The binder covers a patch of a glycosyltransferase family 2 protein from Streptococcus agalactiae where the end of a helix, the loop after it and a neighbouring strand meet. The binder is a nanobody, and residues are numbered sequentially along each chain, not by an antibody scheme.

Target sequence: MSDKFSNKISVIVPLYNVEKYIINCISSLTNQTYQNIEIILIDDGSTDNSGRICKKLAQEDHRIIYLRKENGGVSSARNLGLQYATGSYIGFVDSDDYISKTMYENLLKRLLETNADIAETDFALIDNRFTKKRGKRYRKF

Starting nanobody: QVQLVESGGGLVQPGRSLRLSCAASGYTFSNYAYAWYRQAPGKQRELVASIGTRGGTVYADSVKGRFTISRDNGKNTVYLQMNSLKPEDTAVYYCNVFGSDYWGQGTQVTVSS

Here is the predicted structure of the unmutated complex.
């Protein structure tokens, strides 16, 4: 039995003034074929509607956690997200990006096939390489 | 079976302190983040403080510098130390597994002379 908690992916999404993009970003995460995820939205002190949008989305999907902090930059937001992550695997997604529907299913499958030692740490960074729609650039795991 | 039991509430005078406790059972306590929310009569439940699996904390602006959230993984307990209490802090305080539908029953805190 594969434990759903032992293979959980924590997706950390730092955000700052991204009201135009955040719905598309979060939708690409909630619509992942791999469902055992938590989505940790770290609002780095937004002054636009980003926070209000994120709070509403968190009410609609229990996998979404929203936290707000004073502005301190993307690294501080990522670090706060790590302090809240519960999954064995950590992914980072930029709030203005969109990921393919099967990205985490495929990435986790490859990690489990090729790197048994990942299970011996508190968490493993999962490379969130994804197909970017803008510029038609592709990144492989 | 996740269970959260709050304690430590009561009636206190302004300027005094209380310490709330939330005892958790039925799961691996250390794997989760926790939060304290409060609800005053006629108001929506609001986040007071949260604490991550690895100790990061977030506080509402109204309680920063006065309240401290902490956790003891050995006792499966989350705490809220409430200093310099004000009448505006009067509410039912709820423990929550952060990001979930698991809530305690609440403990009343009343700050009045």
């Amino acid at each position: 039995m594969s434990d759903k908690f032992s293979n959980k992916i924590s997706v950390i999404v730092p955000l700052y003034n991204v009201e135009k993009y955040i719905i598309n970003c979060i939708s690409s995460l909630t619509n992942q074929t791999y469902q055992n995820i938590e989505i940790i939205l770290i609002d780095d002190g937004s002054t636009d509607n980003s926070g209000r949008i994120c709070k509403k989305l968190a009410q609609e999907d229990h996998r979404i956690i929203y936290l707000r902090k004073e502005n301190g930059g993307v690294s501080s937001a990522r670090n706060l997200g790590l302090q809240y992550a519960t999954g064995s695997y950590i992914g980072f997604v930029d709030s203005d990006d969109y990921i393919s529907k099967t990205m985490y299913e495929n990435l986790l499958k490859r990690l489990l096939e090729t790197n048994a030692d990942i299970a011996e740490t508190d968490f493993a960074l999962i490379d969130n390489r994804f197909t970017k729609k803008r510029g038609k650039r592709y990144r492989k795991f | 079976q996740v269970q959260l039991v709050e304690s430590g509430g009561g009636l206190v005078q302004p300027g005094r302190s209380l310490r709330l406790s939330c005892a958790a059972s039925g799961y691996t306590f250390s794997n989760y983040a926790y939060a304290w929310y409060r609800q005053a009569p006629g108001k929506q439940r609001e986040l007071v403080a949260s604490i991550g699996t690895r100790g990061g904390t977030v506080y509402a602006d109204s309680v920063k510098g006065r309240f401290t959230i902490s956790r003891d993984n050995g006792k499966n307990t989350v705490y809220l130390q409430m200093n310099s209490l004000k009448p505006e802090d009067t509410a039912v305080y709820y423990c929550n597994v952060f990001g979930s539908d698991y809530w305690g029953q609440g403990t009343q805190v009343t700050v009045s002379s």

At the outset, the nanobody's CDR2 loop lies along the target's Leu80 to Thr86, while CDR1 touches target Tyr84 and CDR3 reaches Tyr84, Ile65 and Leu67. All structures here are computed, and every change in binding is a prediction rather than a measurement. Each mutant is made from, and compared with, the baseline: the best design so far. Replacements are always in the nanobody.

## Mutant 1: positions 51 and 53

Problem: What do I51V and T53P do together in CDR2?

Solution: The pair is predicted to boost binding and enters the baseline. Thr53 hydrogen-bonded to the target's Gln83 and Ala85 backbones and rested on Thr86; Pro53 packs against target Tyr84 instead. Nanobody Val58 also gains contact with Tyr84, while Gly56 loses its bond to Gln83. Position 51 only grazes Tyr84 either way. Nonpolar packing may outweigh the lost bonds, but neither replacement can be credited alone.

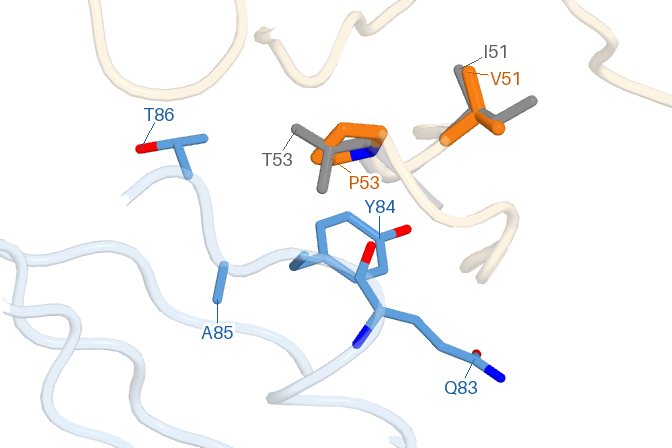
T53P and I51V near target Gln83 to Thr86, with old side chains gray, new ones orange and target residues blue. Dashes in these pictures mark polar contacts in a single prediction; the discussion ignores those that don't recur across predictions.

## Mutant 2: position 56

Problem: How does G56I in CDR2 fare?

Solution: It is predicted to diminish binding sharply. Gly56 hydrogen-bonds through its backbone to target Tyr84, whereas the mutant yields no reliable bound structure. Glycine fits tight spaces and unusual backbone angles, and isoleucine may manage neither here.

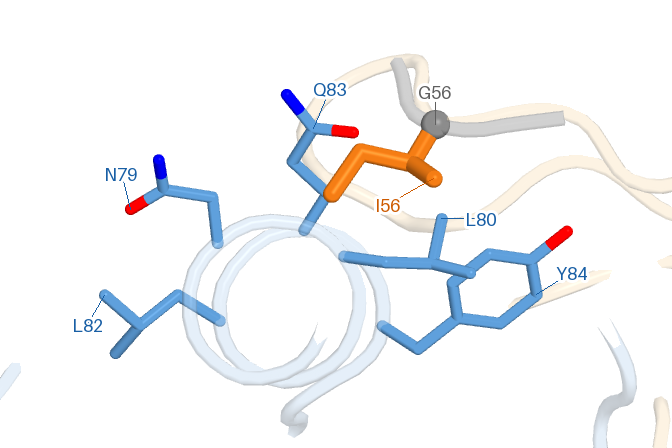
G56I overlaid on the baseline pose, near target Leu80, Gln83 and Tyr84.

## Mutant 3: positions 51 and 56

Problem: What follows from V51I with G56T?

Solution: Binding is predicted to diminish greatly. With no dependable pose, Gly56's bond to target Tyr84 has no traceable successor. Ile51 was accommodated in the starting design and position 51 hardly meets the target, so Thr56 is the likelier cause.

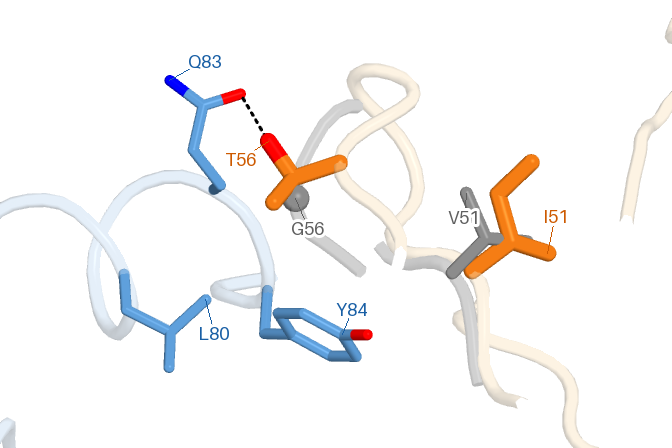
G56T and V51I with target Leu80, Gln83 and Tyr84.

## Mutant 4: position 56

Problem: What does the flexible, charged side chain of G56K do?

Solution: This replacement is predicted to diminish binding severely, and the complex cannot be modelled with confidence. Lysine differs chemically from isoleucine and threonine, which suggests that having a side chain at all disturbs the backbone's approach to target Tyr84.

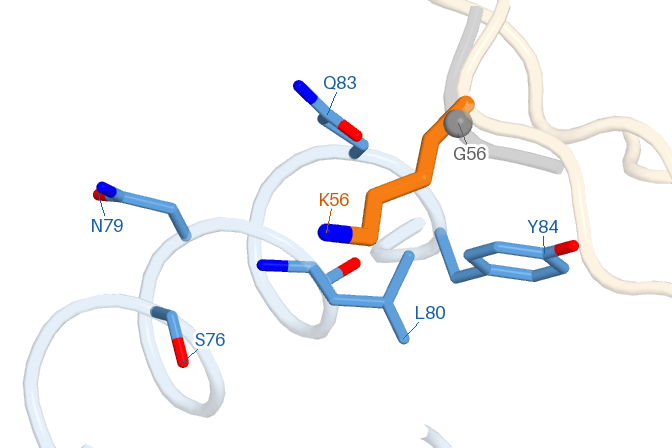
G56K overlaid on the baseline pose, near target Asn79, Leu80, Gln83 and Tyr84.

## Mutant 5: positions 33 and 56

Problem: How does A33L in CDR1 combine with G56I?

Solution: The combination is predicted to diminish binding greatly. Nanobody Ala33 and Gly56 both touched target Tyr84, and no convincing pose emerges without them. G56I alone had this effect, so little is learned about Leu33.

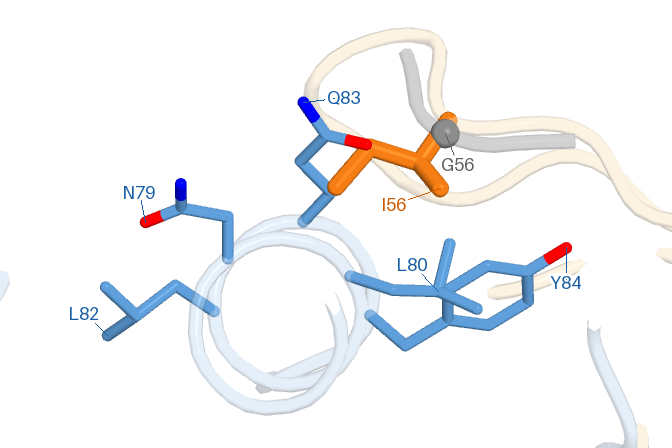
G56I overlaid on the baseline pose, beside target Leu80, Gln83 and Tyr84.

## Mutant 6: position 58

Problem: What is the effect of V58W in CDR2?

Solution: V58W is predicted to diminish binding steeply. Val58 nestles against the target's Leu67, Leu80 and Tyr84, and its backbone hydrogen-bonds to Tyr84. The mutant has no trustworthy pose; tryptophan is probably too large for this hydrophobic spot.

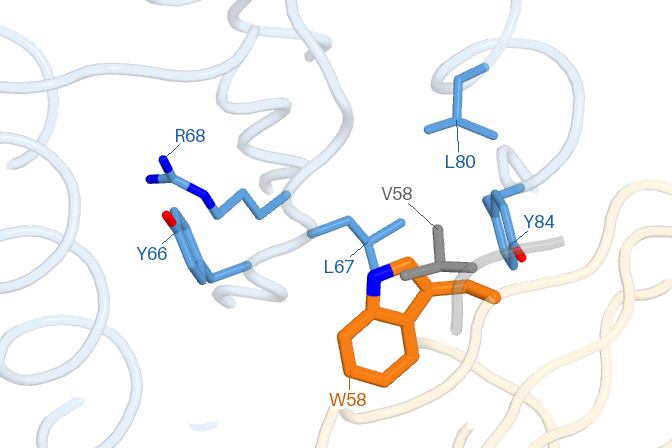
V58W with target Leu67, Arg68, Leu80 and Tyr84.

## Mutant 7: position 33

Problem: What happens with A33N in CDR1?

Solution: Asparagine is predicted to boost binding and joins the baseline. Ala33 simply packed against target Tyr84; Asn33 keeps that contact and adds a hydrogen bond to its backbone. Nanobody Ser50 and Phe98 stop packing on Tyr84, but the new bond apparently more than compensates.

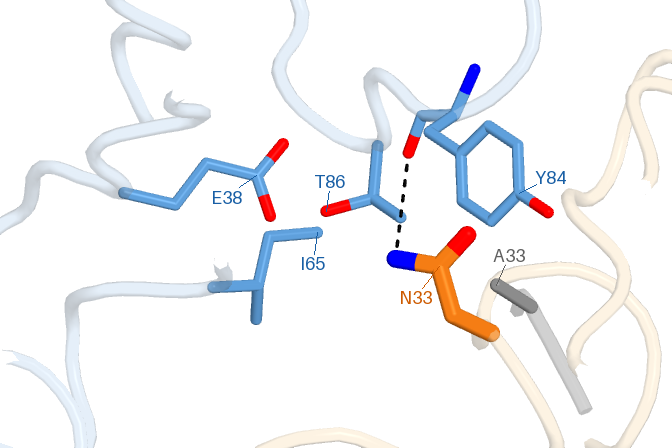
A33N with target Ile65, Tyr84 and Thr86.

## Mutant 8: position 54

Problem: What does reversing a CDR2 charge with R54D do?

Solution: The reversal is predicted to diminish binding heavily. Arg54 lies against target Gln83 and Phe123, shares a backbone hydrogen bond with Gln83, and bonds to the backbones of Ala85 and Thr121. The mutant gives no reliable pose. Short, acidic aspartate presumably cannot reach or donate hydrogen bonds to backbone carbonyls as arginine can.

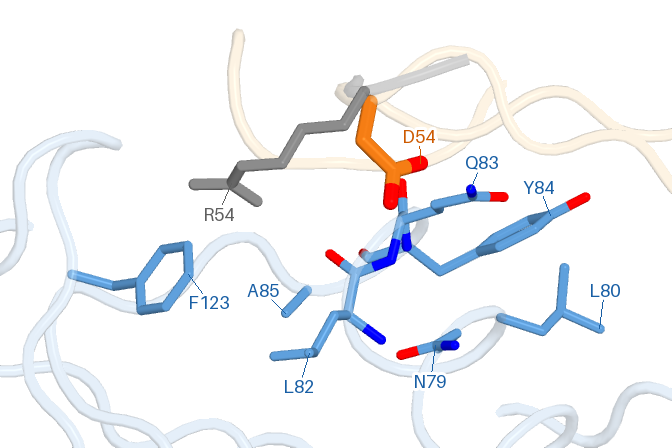
R54D overlaid on the baseline pose, near target Gln83, Ala85 and Phe123.

## Mutant 9: positions 54 and 98

Problem: How do R54K in CDR2 and F98D in CDR3 fare together?

Solution: They are predicted to diminish binding by a wide margin. Lys54 keeps arginine's contacts with target Gln83 but loses Ala85, Thr121 and Phe123. Phe98 packed against target Ile65 and Leu67, whereas Asp98 merely brushes Ile65. Lysine lacks arginine's broad, flat bonding group, and aspartate suits a greasy strand poorly, so either could contribute.

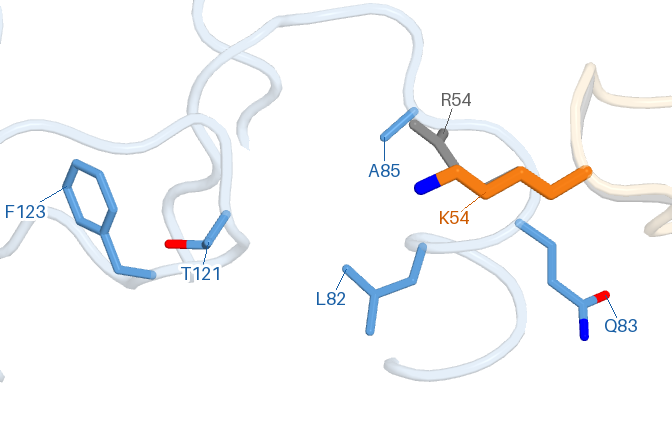
R54K with target Gln83, Ala85, Thr121 and Phe123.

## Mutant 10: position 33

Problem: What does N33L change?

Solution: Leucine is predicted to diminish binding drastically, leaving no credible pose. It is close to asparagine in size, but its side chain cannot hydrogen-bond to the backbone of target Tyr84. Since alanine was tolerated, bulk without a polar group seems to be the trouble.

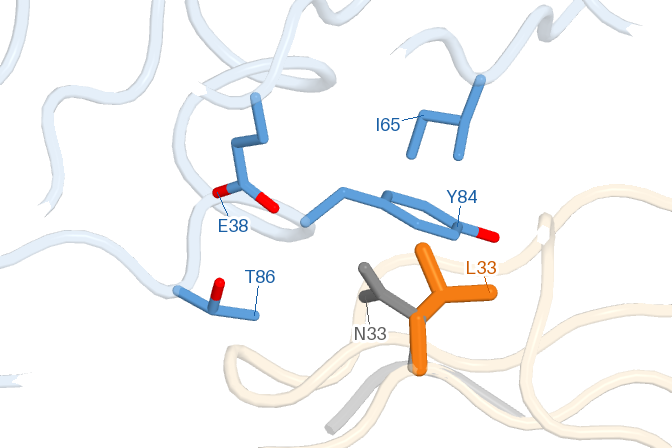
N33L overlaid on the baseline pose, near target Ile65, Tyr84 and Thr86.

## Mutant 11: position 56

Problem: How does G56I behave with Asn33 present?

Solution: Once again it is predicted to diminish binding sharply. No dependable pose replaces the one in which Gly56 bonds to target Tyr84, so Asn33 does not appear to relax the need for glycine.

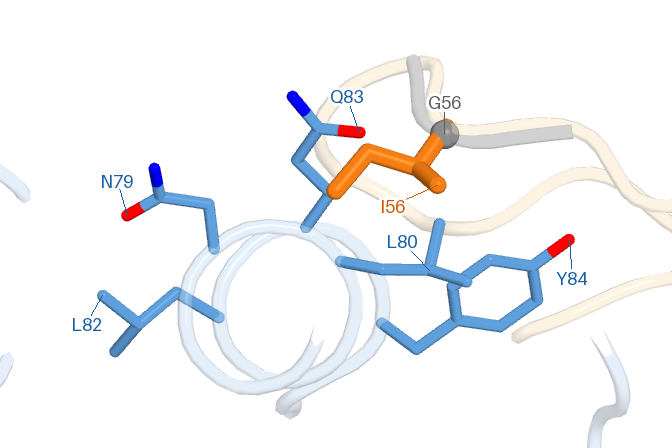
G56I overlaid on the baseline pose, with target Leu80, Gln83 and Tyr84.

## Mutant 12: position 54

Problem: What comes of the small, neutral side chain in R54T?

Solution: Binding is predicted to diminish greatly, and the pose is uncertain. Threonine is probably too short to span target Gln83, Ala85, Thr121 and Phe123 as Arg54 does. Acidity alone is therefore unlikely to explain the aspartate result.

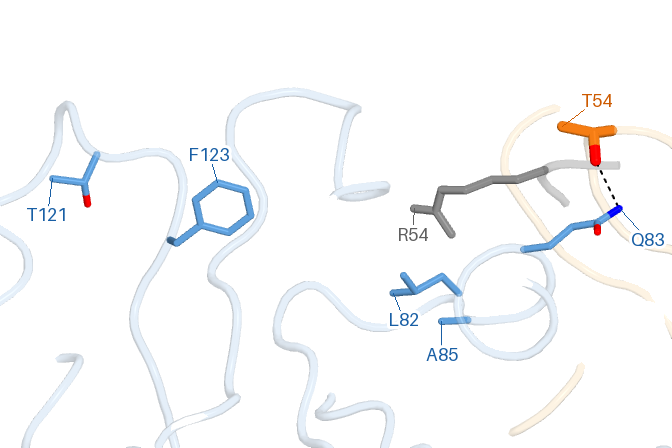
R54T with target Gln83, Ala85, Thr121 and Phe123.

## Mutant 13: position 53

Problem: What does P53I do in CDR2?

Solution: P53I is predicted to boost binding and is carried into the baseline. Pro53 packed against target Tyr84 and Thr86. Ile53 gives up Thr86, keeps Tyr84 and restores the backbone hydrogen bond to Gln83. Nanobody Ser50 packs on Tyr84 again, Arg54 bonds to the Leu82 backbone, and Gly56 regains Gln83. Isoleucine seems to combine proline's nonpolar contact with the backbone bonding that threonine allowed.

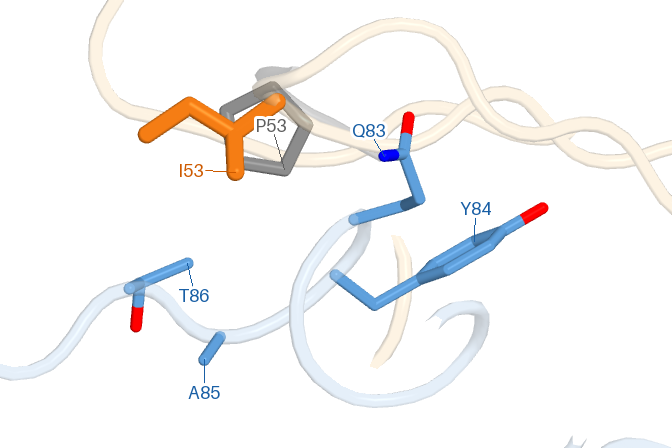
P53I with target Gln83, Tyr84, Ala85 and Thr86.

## Mutant 14: positions 58 and 102

Problem: What results from V58A in CDR2 with Y102W in CDR3?

Solution: Predicted binding is essentially unchanged, and the baseline stays. Ala58 loses valine's packing against target Leu67 and Leu80 but retains the backbone bond to Tyr84. Neither residue at 102 contacts the target steadily. Valine's packing may be dispensable, although the two effects are not separated.

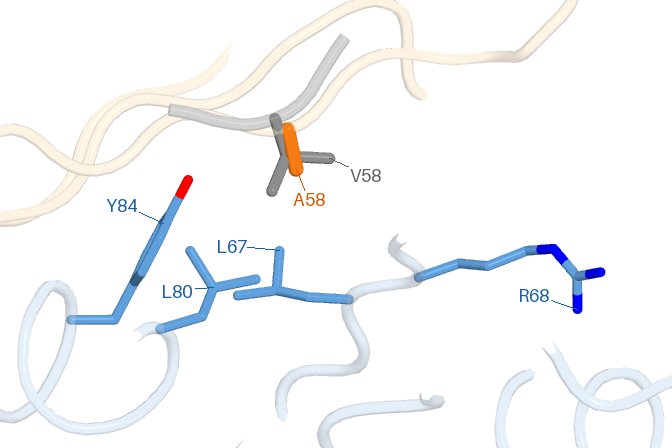
V58A with target Leu67, Arg68, Leu80 and Tyr84.

## Mutant 15: position 99

Problem: How does G99V in CDR3 fare?

Solution: It is predicted to leave binding about level and is not kept. Gly99 skims target His62 and Ile65, and Val99 skims only Ile65. This position probably lies too near the rim to matter much.

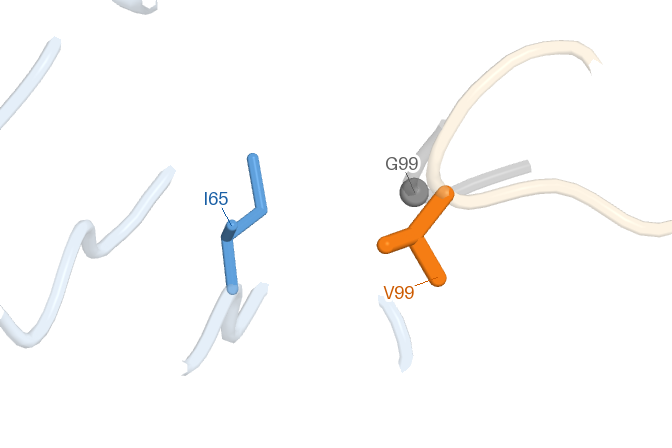
G99V with target Ile65.

## What the target wants

The best design is mutant 13, which differs from the start by A33N, I51V and T53I. It has a confidently modelled interface and is predicted to bind far better than the starting nanobody.

Final nanobody: QVQLVESGGGLVQPGRSLRLSCAASGYTFSNYNYAWYRQAPGKQRELVASVGIRGGTVYADSVKGRFTISRDNGKNTVYLQMNSLKPEDTAVYYCNVFGSDYWGQGTQVTVSS

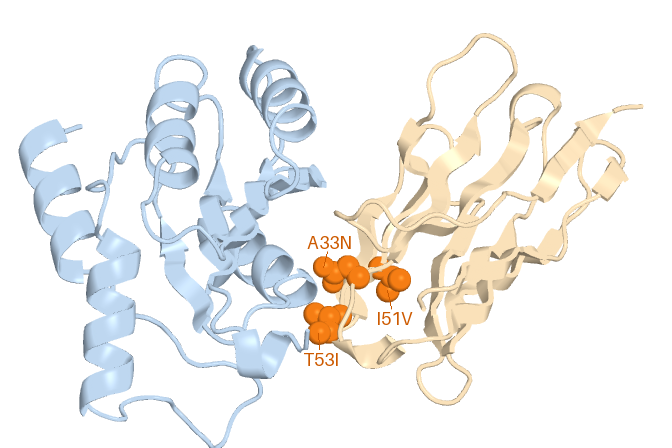
The final complex, with the target pale blue, the nanobody pale orange and side chains that differ from the start as orange spheres.

The predictions favor a binder that surrounds target Tyr84 and hydrogen-bonds to the backbone from Leu82 to Ala85. On the nanobody, that means asparagine at 33 for packing and a polar bond, nonpolar isoleucine at 53, arginine at 54 to reach both that backbone and Phe123, and glycine at 56 for a close approach. Ser50 bonds to Tyr84 and Phe98 covers the hydrophobic Ile65 and Leu67, though neither was varied alone. Position 58 appears to need a small side chain, valine or perhaps alanine, while 99 and 102 seem more forgiving.

The predictions argue against any side chain at 56, shorter residues at 54, leucine at 33, tryptophan at 58 and, less certainly, an acid at 98.